# A helical minibinder against an allene oxide cyclase barrel-like protein

The target is an allene oxide cyclase barrel-like domain-containing protein from Rhodobacterales, and the sequence used here may be just one domain of it. The site lies mostly on β-strands, where aromatic and aliphatic side chains sit among polar and charged ones.

Target sequence: MIDVRLTAVLLAVSSPVFAETVQTERVSYGMASNFFDPLSNNLIAYKTETKYDEFEQGEDDRLKLAAMHCFGSFVIVRGITSGGGNCTLTDVNGDRVLQAWRIDHVTLGKGYGTWSFIGGTGAHEGITGRGYFLNEETARSGIVKITTTGTVTWPE

Starting binder, 84 residues: SEAFKLLQALKEQGGMQYNPEAKDMVYVMMDLDVDIIDLESEVKADPDNEEAKEEIEELKEEMEEVKAEFAEKFPDLAKQVEQQ

This is the structural model for those sequences.
């Protein structure tokens, strides 16, 4: 009788934690609210708030969103829009990221800009990232689409 | 993304204020990037969508044309990005 216990083994291999940088692409849909205060035809202030709750993202993404709440303010001076704001990102586990964004150009229902991560909580402590976005009106009233691309880095 | 690197290079040189043609061409590249991303998502959801596949190839050709024109008009900026 041969007792070969190849019960294996083992190994809880804890992975070493390394800095990780990934290319990210995400499409998000949300409901936009704008509040305009036109001082004149050539001098307008407005604020915006968008709650994104539908995402096209990878199933295994390290930052997989359940919600993104964006807000900011703009001025339009002689037809030129400038401004920016922040987003709070909440992942599927409830960990969060703070993002800054700035508009660079607005034309024909499209907003072009840049974003960066300020910081994060939980799994996203020390997160950094930056890239660009394109925000577009959709055929559904009040629904906007934002496409976000760039790089994201987690320390350790 | 190459469009983001060009945008960063323009901002560092003050080009966004003084080089509106370069800025506009970078935004064309960003539009193409987004359109390609959207179509690739459609093909992923429906791998038999041959119209979307053809449109992706057309947009990629357009992207290469815009990149080539950018490099011809703004060779220093294009070279700067290649060296990163």
């Amino acid at each position: 009788m041969i007792d070969v216990r190849l019960t294996a083994v083992l190994l809880a291999v804890s992975s070493p934690v390394f800095a990780e940088t990934v290319q990210t692409e995400r499409v998000s849909y949300g409901m936009a609210s704008n509040f305009f205060d036109p001082l004149s035809n050539n001098l307008i202030a407005y604020k915006t708030e968008t709650k994104y709750d539908e995402f096209e993202q990878g199933e295994d993404d390290r930052l997989k969103l359940a919600a993104m709440h964006c807000f900011g303010s703009f001025v339009i001076v002689r037809g030129i829009t400038s401004g920016g704001g922040n987003c709070t990102l909440t992942d599927v586990n409830g960990d969060r990221v703070l993002q800054a964004w700035r508009i660079d150009h607005v034309t024909l229902g499209k907003g072009y800009g840049t974003w960066s991560f300020i910081g994060g909580t939980g799994a996203h402590e020390g997160i950094t990232g930056r890239g660009y976005f394109l925000n577009e009106e959709t055929a559904r009233s009040g629904i906007v689409k934002i496409t976000t691309t760039g790089t994201v880095t987690w320390p350790e | 993304s190459e469009a983001f690197k060009l945008l960063q290079a323009l901002k560092e040189q003050g080009g966004m204020q003084y080089n509106p043609e370069a800025k506009d061409m970078v935004y064309v590249m960003m539009d193409l990037d987004v359109d390609i991303i959207d179509l690739e998502s459609e093909v992923k959801a429906d791998p038999d969508n041959e119209e979307a596949k053809e449109e992706i190839e057309e947009l990629k050709e357009e992207m290469e044309e815009v990149k080539a024109e950018f490099a011809e008009k703004f060779p220093d900026l294009a070279k700067q990005v290649e060296q990163q």

All structures and affinities described here are computed predictions, and none has been measured by experiment. Each candidate makes one replacement in the template, the best binder so far, and is compared with it.

## The binder's first and second helices

The starting binder has no reliable placement on the target, so its residues have no contacts that can be assigned. The first candidate carries Val34His, in helix 2. Predicted affinity decreases, and the binder's position remains uncertain.

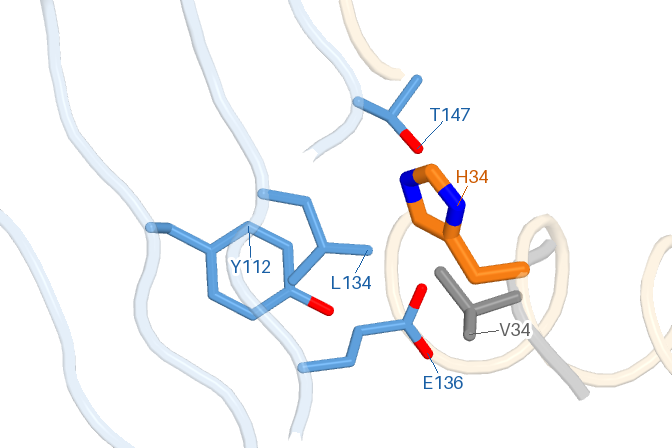
Val34His near target Tyr112, Leu134, Glu136 and Thr147, with the old binder laid onto the new pose, the old side chain gray, the new one orange and target residues blue. Each close-up shows one of several predicted models, with close polar atoms joined by dashes; the text goes by what most predictions agree on, which may be fewer bonds.

Leu7Asn exchanges a hydrophobic side chain in helix 1 for a small amide. Predicted affinity falls, and there is no dependable structure to show why.

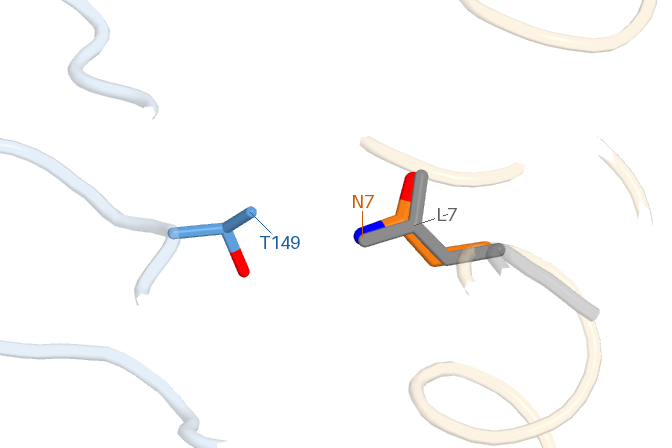
Leu7Asn and target Thr149, with the old binder laid onto the new pose.

In helix 2, Asp31Glu keeps the negative charge and adds a methylene group. The result is lower predicted affinity, with the complex still unresolved.

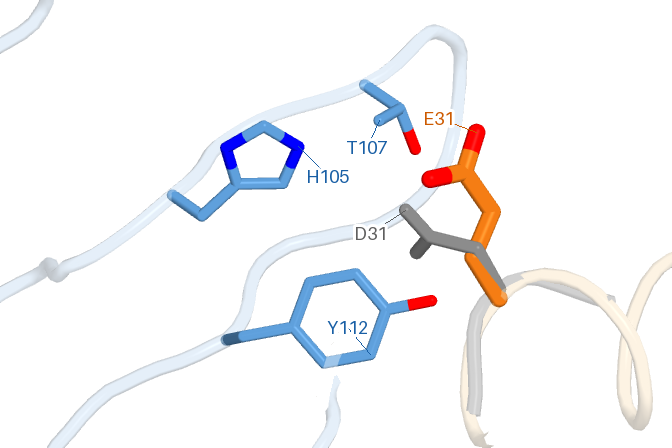
Asp31Glu and target His105, Thr107 and Tyr112, with the old binder superposed on the new pose.

Further along that helix, Ile37Phe puts an aromatic ring in place of a branched chain. Predicted affinity decreases, and no settled binding mode appears.

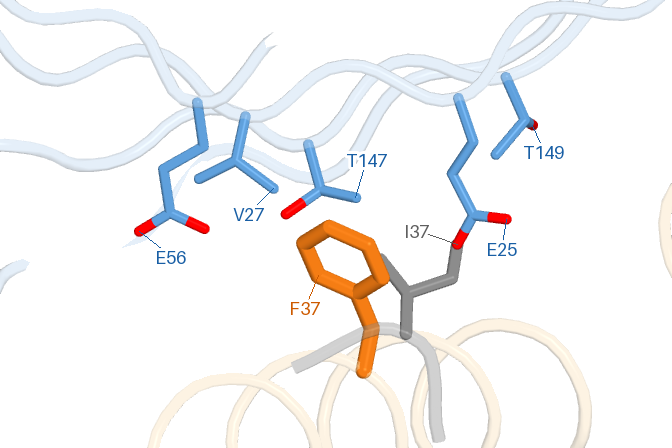
Ile37Phe with target Glu25, Val27, Glu56, Thr147 and Thr149.

Tyr27Met trades a ring on helix 2 for a flexible thioether. It lowers predicted affinity and leaves the placement in doubt. Contacts cannot explain any of these losses, and the starting binder remains the template.

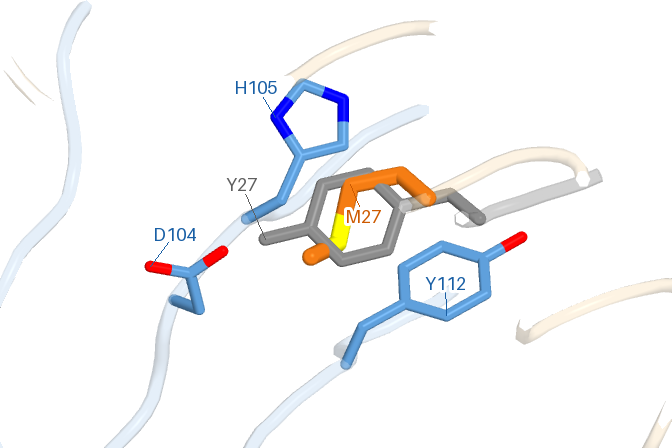
Tyr27Met with target Asp104, His105 and Tyr112.

Gln8Glu turns an amide in helix 1, with no assignable partner, into a carboxylate of similar size. Predicted affinity increases, and this candidate becomes the template. The binder now takes a defined position in which its Glu8 forms a salt bridge with target Arg130. The charge pair probably helps fix helix 1 against the strands.

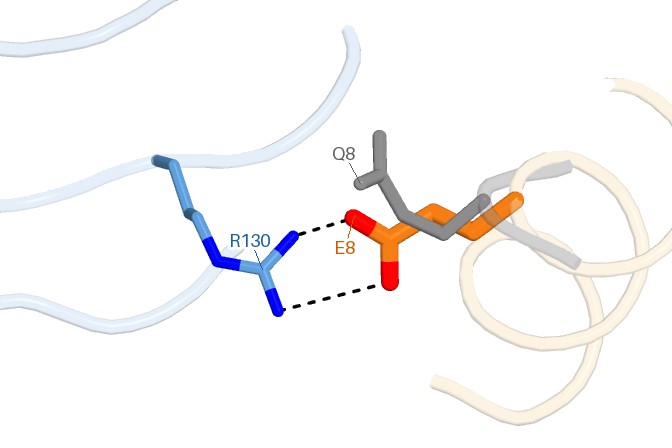
Gln8Glu with target Arg130.

Glu8Ser replaces that partner of target Arg130 with a short, neutral side chain. Predicted affinity decreases sharply. The binder again lacks a reliable placement, which supports reading the salt bridge as an anchor, and Glu8 stays.

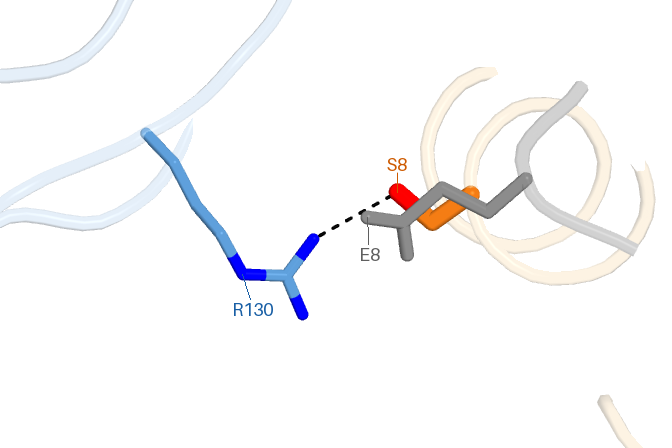
Glu8Ser with target Arg130.

## The target's acidic patch at Glu25 and Glu56

Glu40Lys reverses a charge on helix 2, where the binder's glutamate lies close to target Glu25. A large increase in predicted affinity follows, and the replacement is carried forward. Lys40 forms a salt bridge with Glu25, while binder Met30 loses its contact with target Tyr112. Exchanging repulsion for attraction apparently outweighs that loss.

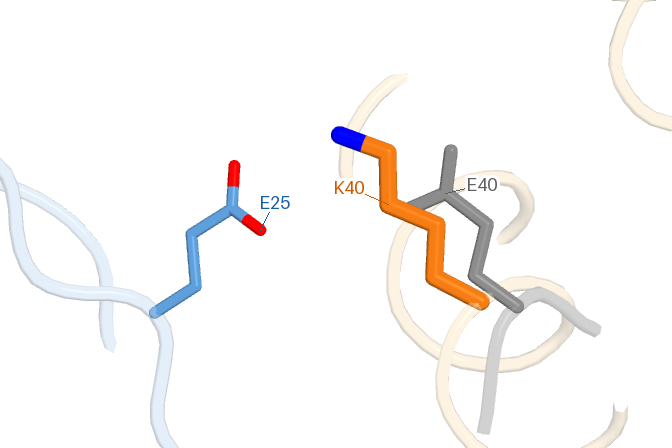
Glu40Lys with target Glu25.

Ser41Asn alters the next binder residue, which hydrogen-bonds to target Glu56. Predicted affinity rises, so Asn41 joins the template. It keeps the hydrogen bond and also rests against Glu56, and binder Met30 regains target Tyr112. The larger amide may fill the gap better without adding negative charge.

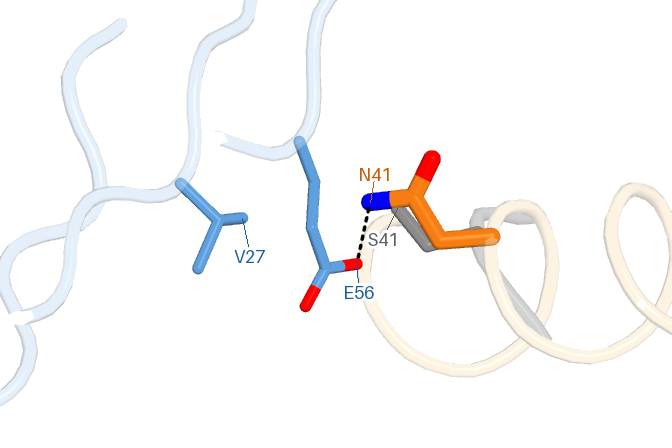
Ser41Asn with target Val27 and Glu56.

## The target strand from Arg130 to Leu134

Phe4Ile removes a ring in helix 1 that lies across target Arg130, Gly131 and Tyr132. Predicted affinity decreases. Isoleucine still touches Gly131 and Tyr132 but no longer reaches Arg130. Glycine leaves an open spot on a strand's surface, and the flat phenyl ring, which is retained, probably covers this area better.

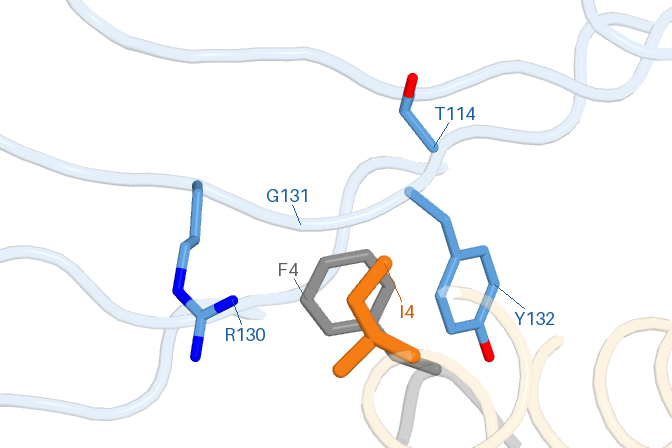
Phe4Ile with target Thr114, Arg130, Gly131 and Tyr132.

Val34Glu introduces a charge where the binder's valine now sits against target Leu134 and Thr147. Predicted affinity drops steeply, and the binder can no longer be placed with confidence. Burying a carboxylate there is likely to be costly. Together with the earlier histidine, this suggests a position suited to a compact, nonpolar residue.

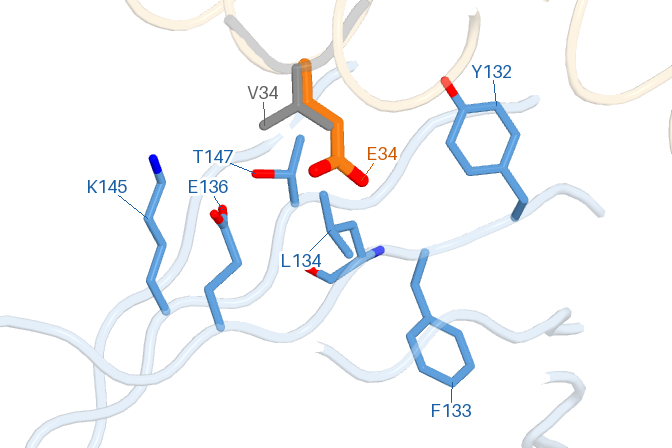
Val34Glu laid onto the earlier design's pose, with target residues including Leu134, Glu136, Lys145 and Thr147.

Met30Trp enlarges a helix 2 residue that contacts target Tyr112 and Tyr132. The candidate has lower predicted affinity and is set aside. Tryptophan keeps both tyrosines, reaches target Phe133 and Leu134, and hydrogen-bonds to the Phe133 backbone. These added contacts do not explain the loss, though a rigid indole may fit less easily than a flexible methionine.

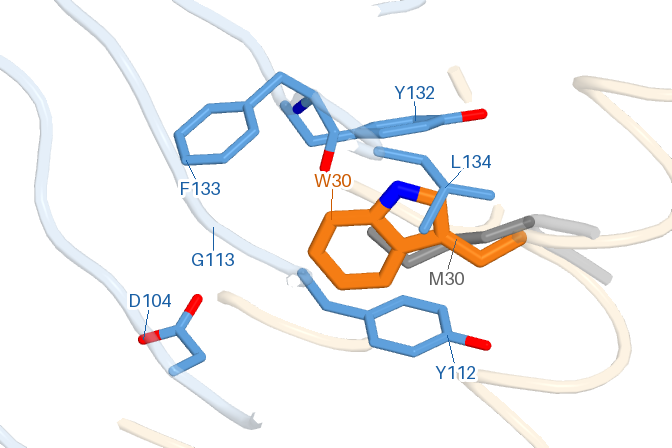
Met30Trp with target residues including Tyr112, Tyr132, Phe133 and Leu134.

Glu8Asp shortens the binder side chain that pairs with target Arg130. Predicted affinity goes down. The salt bridge survives, and new hydrogen bonds link binder Ser1 to target Tyr132 and binder Lys11 to target Thr114. Charge alone therefore seems insufficient: the template's longer glutamate may reach the arginine with better geometry.

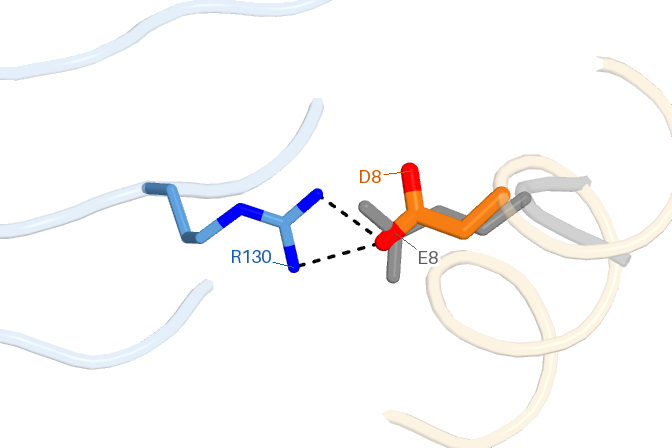
Glu8Asp with target Arg130.

## Helix 3 and the target surface from His105 to Tyr132

Lys67Glu reverses a charge in the binder's third helix, where the lysine has no persistent contact with the target. Predicted affinity increases, and the candidate becomes the template. Glu67 has no lasting target partner either, so direct contacts do not account for the gain. An effect on overall charge or on the binder's own fold is possible.

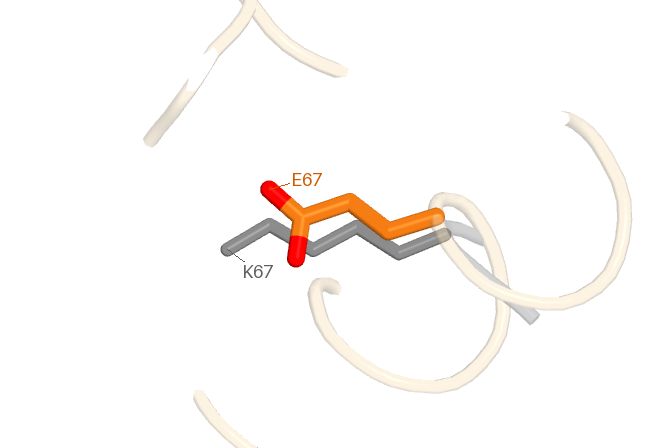
Lys67Glu, with no target residue close enough to be drawn.

Tyr27Ala strips away the binder ring that leans on target His105 and Tyr112. The outcome is a decrease in predicted affinity. Alanine touches only Tyr112, although binder Lys11 and Met16 now meet target Asp104, and Lys11 hydrogen-bonds to target Thr114. The tyrosine stays, and since methionine also fell short in the starting binder, its broad ring may be what suits this surface.

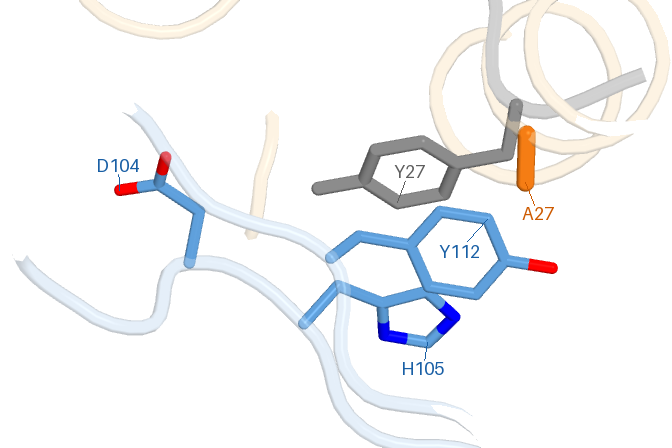
Tyr27Ala with target Asp104, His105 and Tyr112.

Met30Trp recurs in the template carrying Glu67, where the methionine still contacts target Tyr112 and Tyr132. This time predicted affinity decreases greatly. Tryptophan touches both tyrosines and target Gly113, and binder Asp33 settles against Tyr132, but binder Asn41 loses its packing against target Glu56. The bulky ring may shift helix 2 enough to loosen a distant contact.

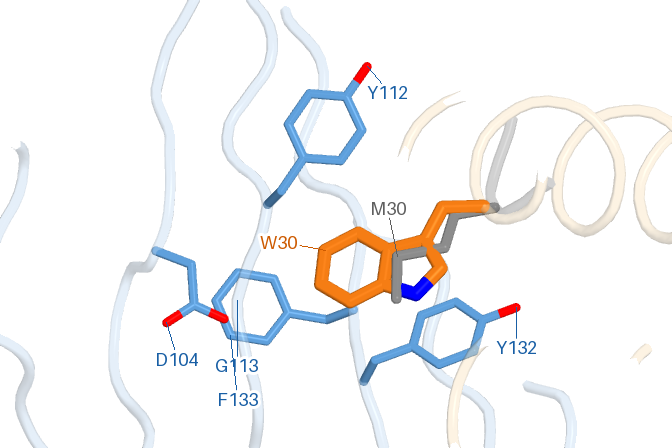
Met30Trp with target Asp104, Tyr112, Gly113, Tyr132 and Phe133.

Glu8Trp substitutes a large aromatic group for the carboxylate paired with target Arg130. Predicted affinity falls by a wide margin. The tryptophan lies on target Thr114, Arg130 and Gly131 and hydrogen-bonds to the Gly131 backbone. Binder Leu7 gains target Thr114, while binder Phe4 leaves Arg130 and picks up target Gly150 and Thr151. The added packing apparently cannot make up for the missing salt bridge.

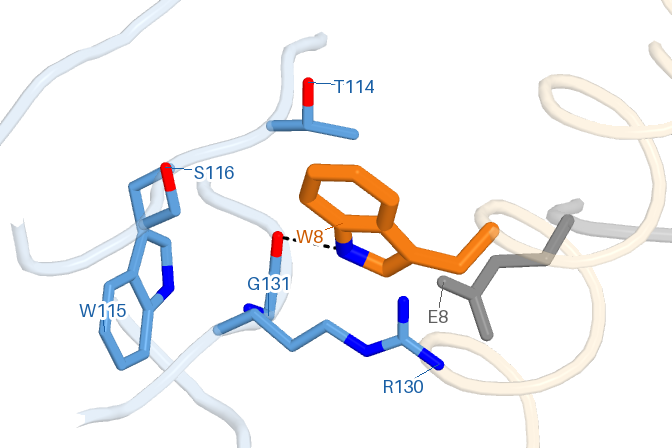
Glu8Trp with target Thr114, Trp115, Ser116, Arg130 and Gly131.

## The whole interface

The best design is Gln8Glu/Glu40Lys/Ser41Asn/Lys67Glu. Its predicted affinity is far above that of the starting binder, and its interface is modelled with confidence.

Final sequence: SEAFKLLEALKEQGGMQYNPEAKDMVYVMMDLDVDIIDLKNEVKADPDNEEAKEEIEELKEEMEEVEAEFAEKFPDLAKQVEQQ

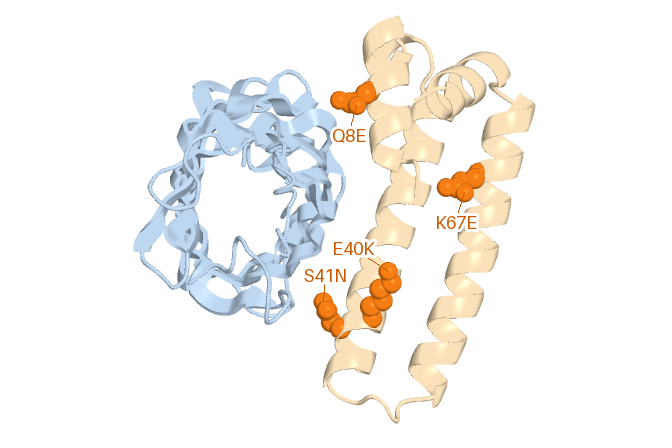
The final complex, with the target pale blue, the binder pale orange and side chains that differ from the start as orange spheres.

On binder helix 1, the predictions favor an aromatic ring at position 4, spanning target Arg130 to Tyr132, and a glutamate at position 8 to pair with Arg130. Binder Lys11 forms a salt bridge with target Asp104, although it also lies near the like charge of target Arg102.

On helix 2, they favor tyrosine at position 27, flexible methionine at 30 and compact valine at 34, followed by Ile37 against target Glu25 and Thr147. Acidic binder residues border this stripe: Asp31 pairs with target Lys110 and hydrogen-bonds to target Tyr112, Asp33 hydrogen-bonds to target Tyr132, and Asp38 pairs with target Lys145.

Near the target's acidic patch, lysine is preferred at binder position 40 and asparagine at 41. The Lys40 salt bridge is not among the final design's contacts, so relief of repulsion may matter more than the pair itself. Glutamate at binder position 67 is also favored, for reasons that remain unclear.

The predictions disfavor an acid at binder position 40, histidine or glutamate at 34, loss of the rings at 4 and 27, and shorter or uncharged residues at 8. They also disfavor tryptophan at 8 and 30, where it touches more of the target yet lowers predicted affinity.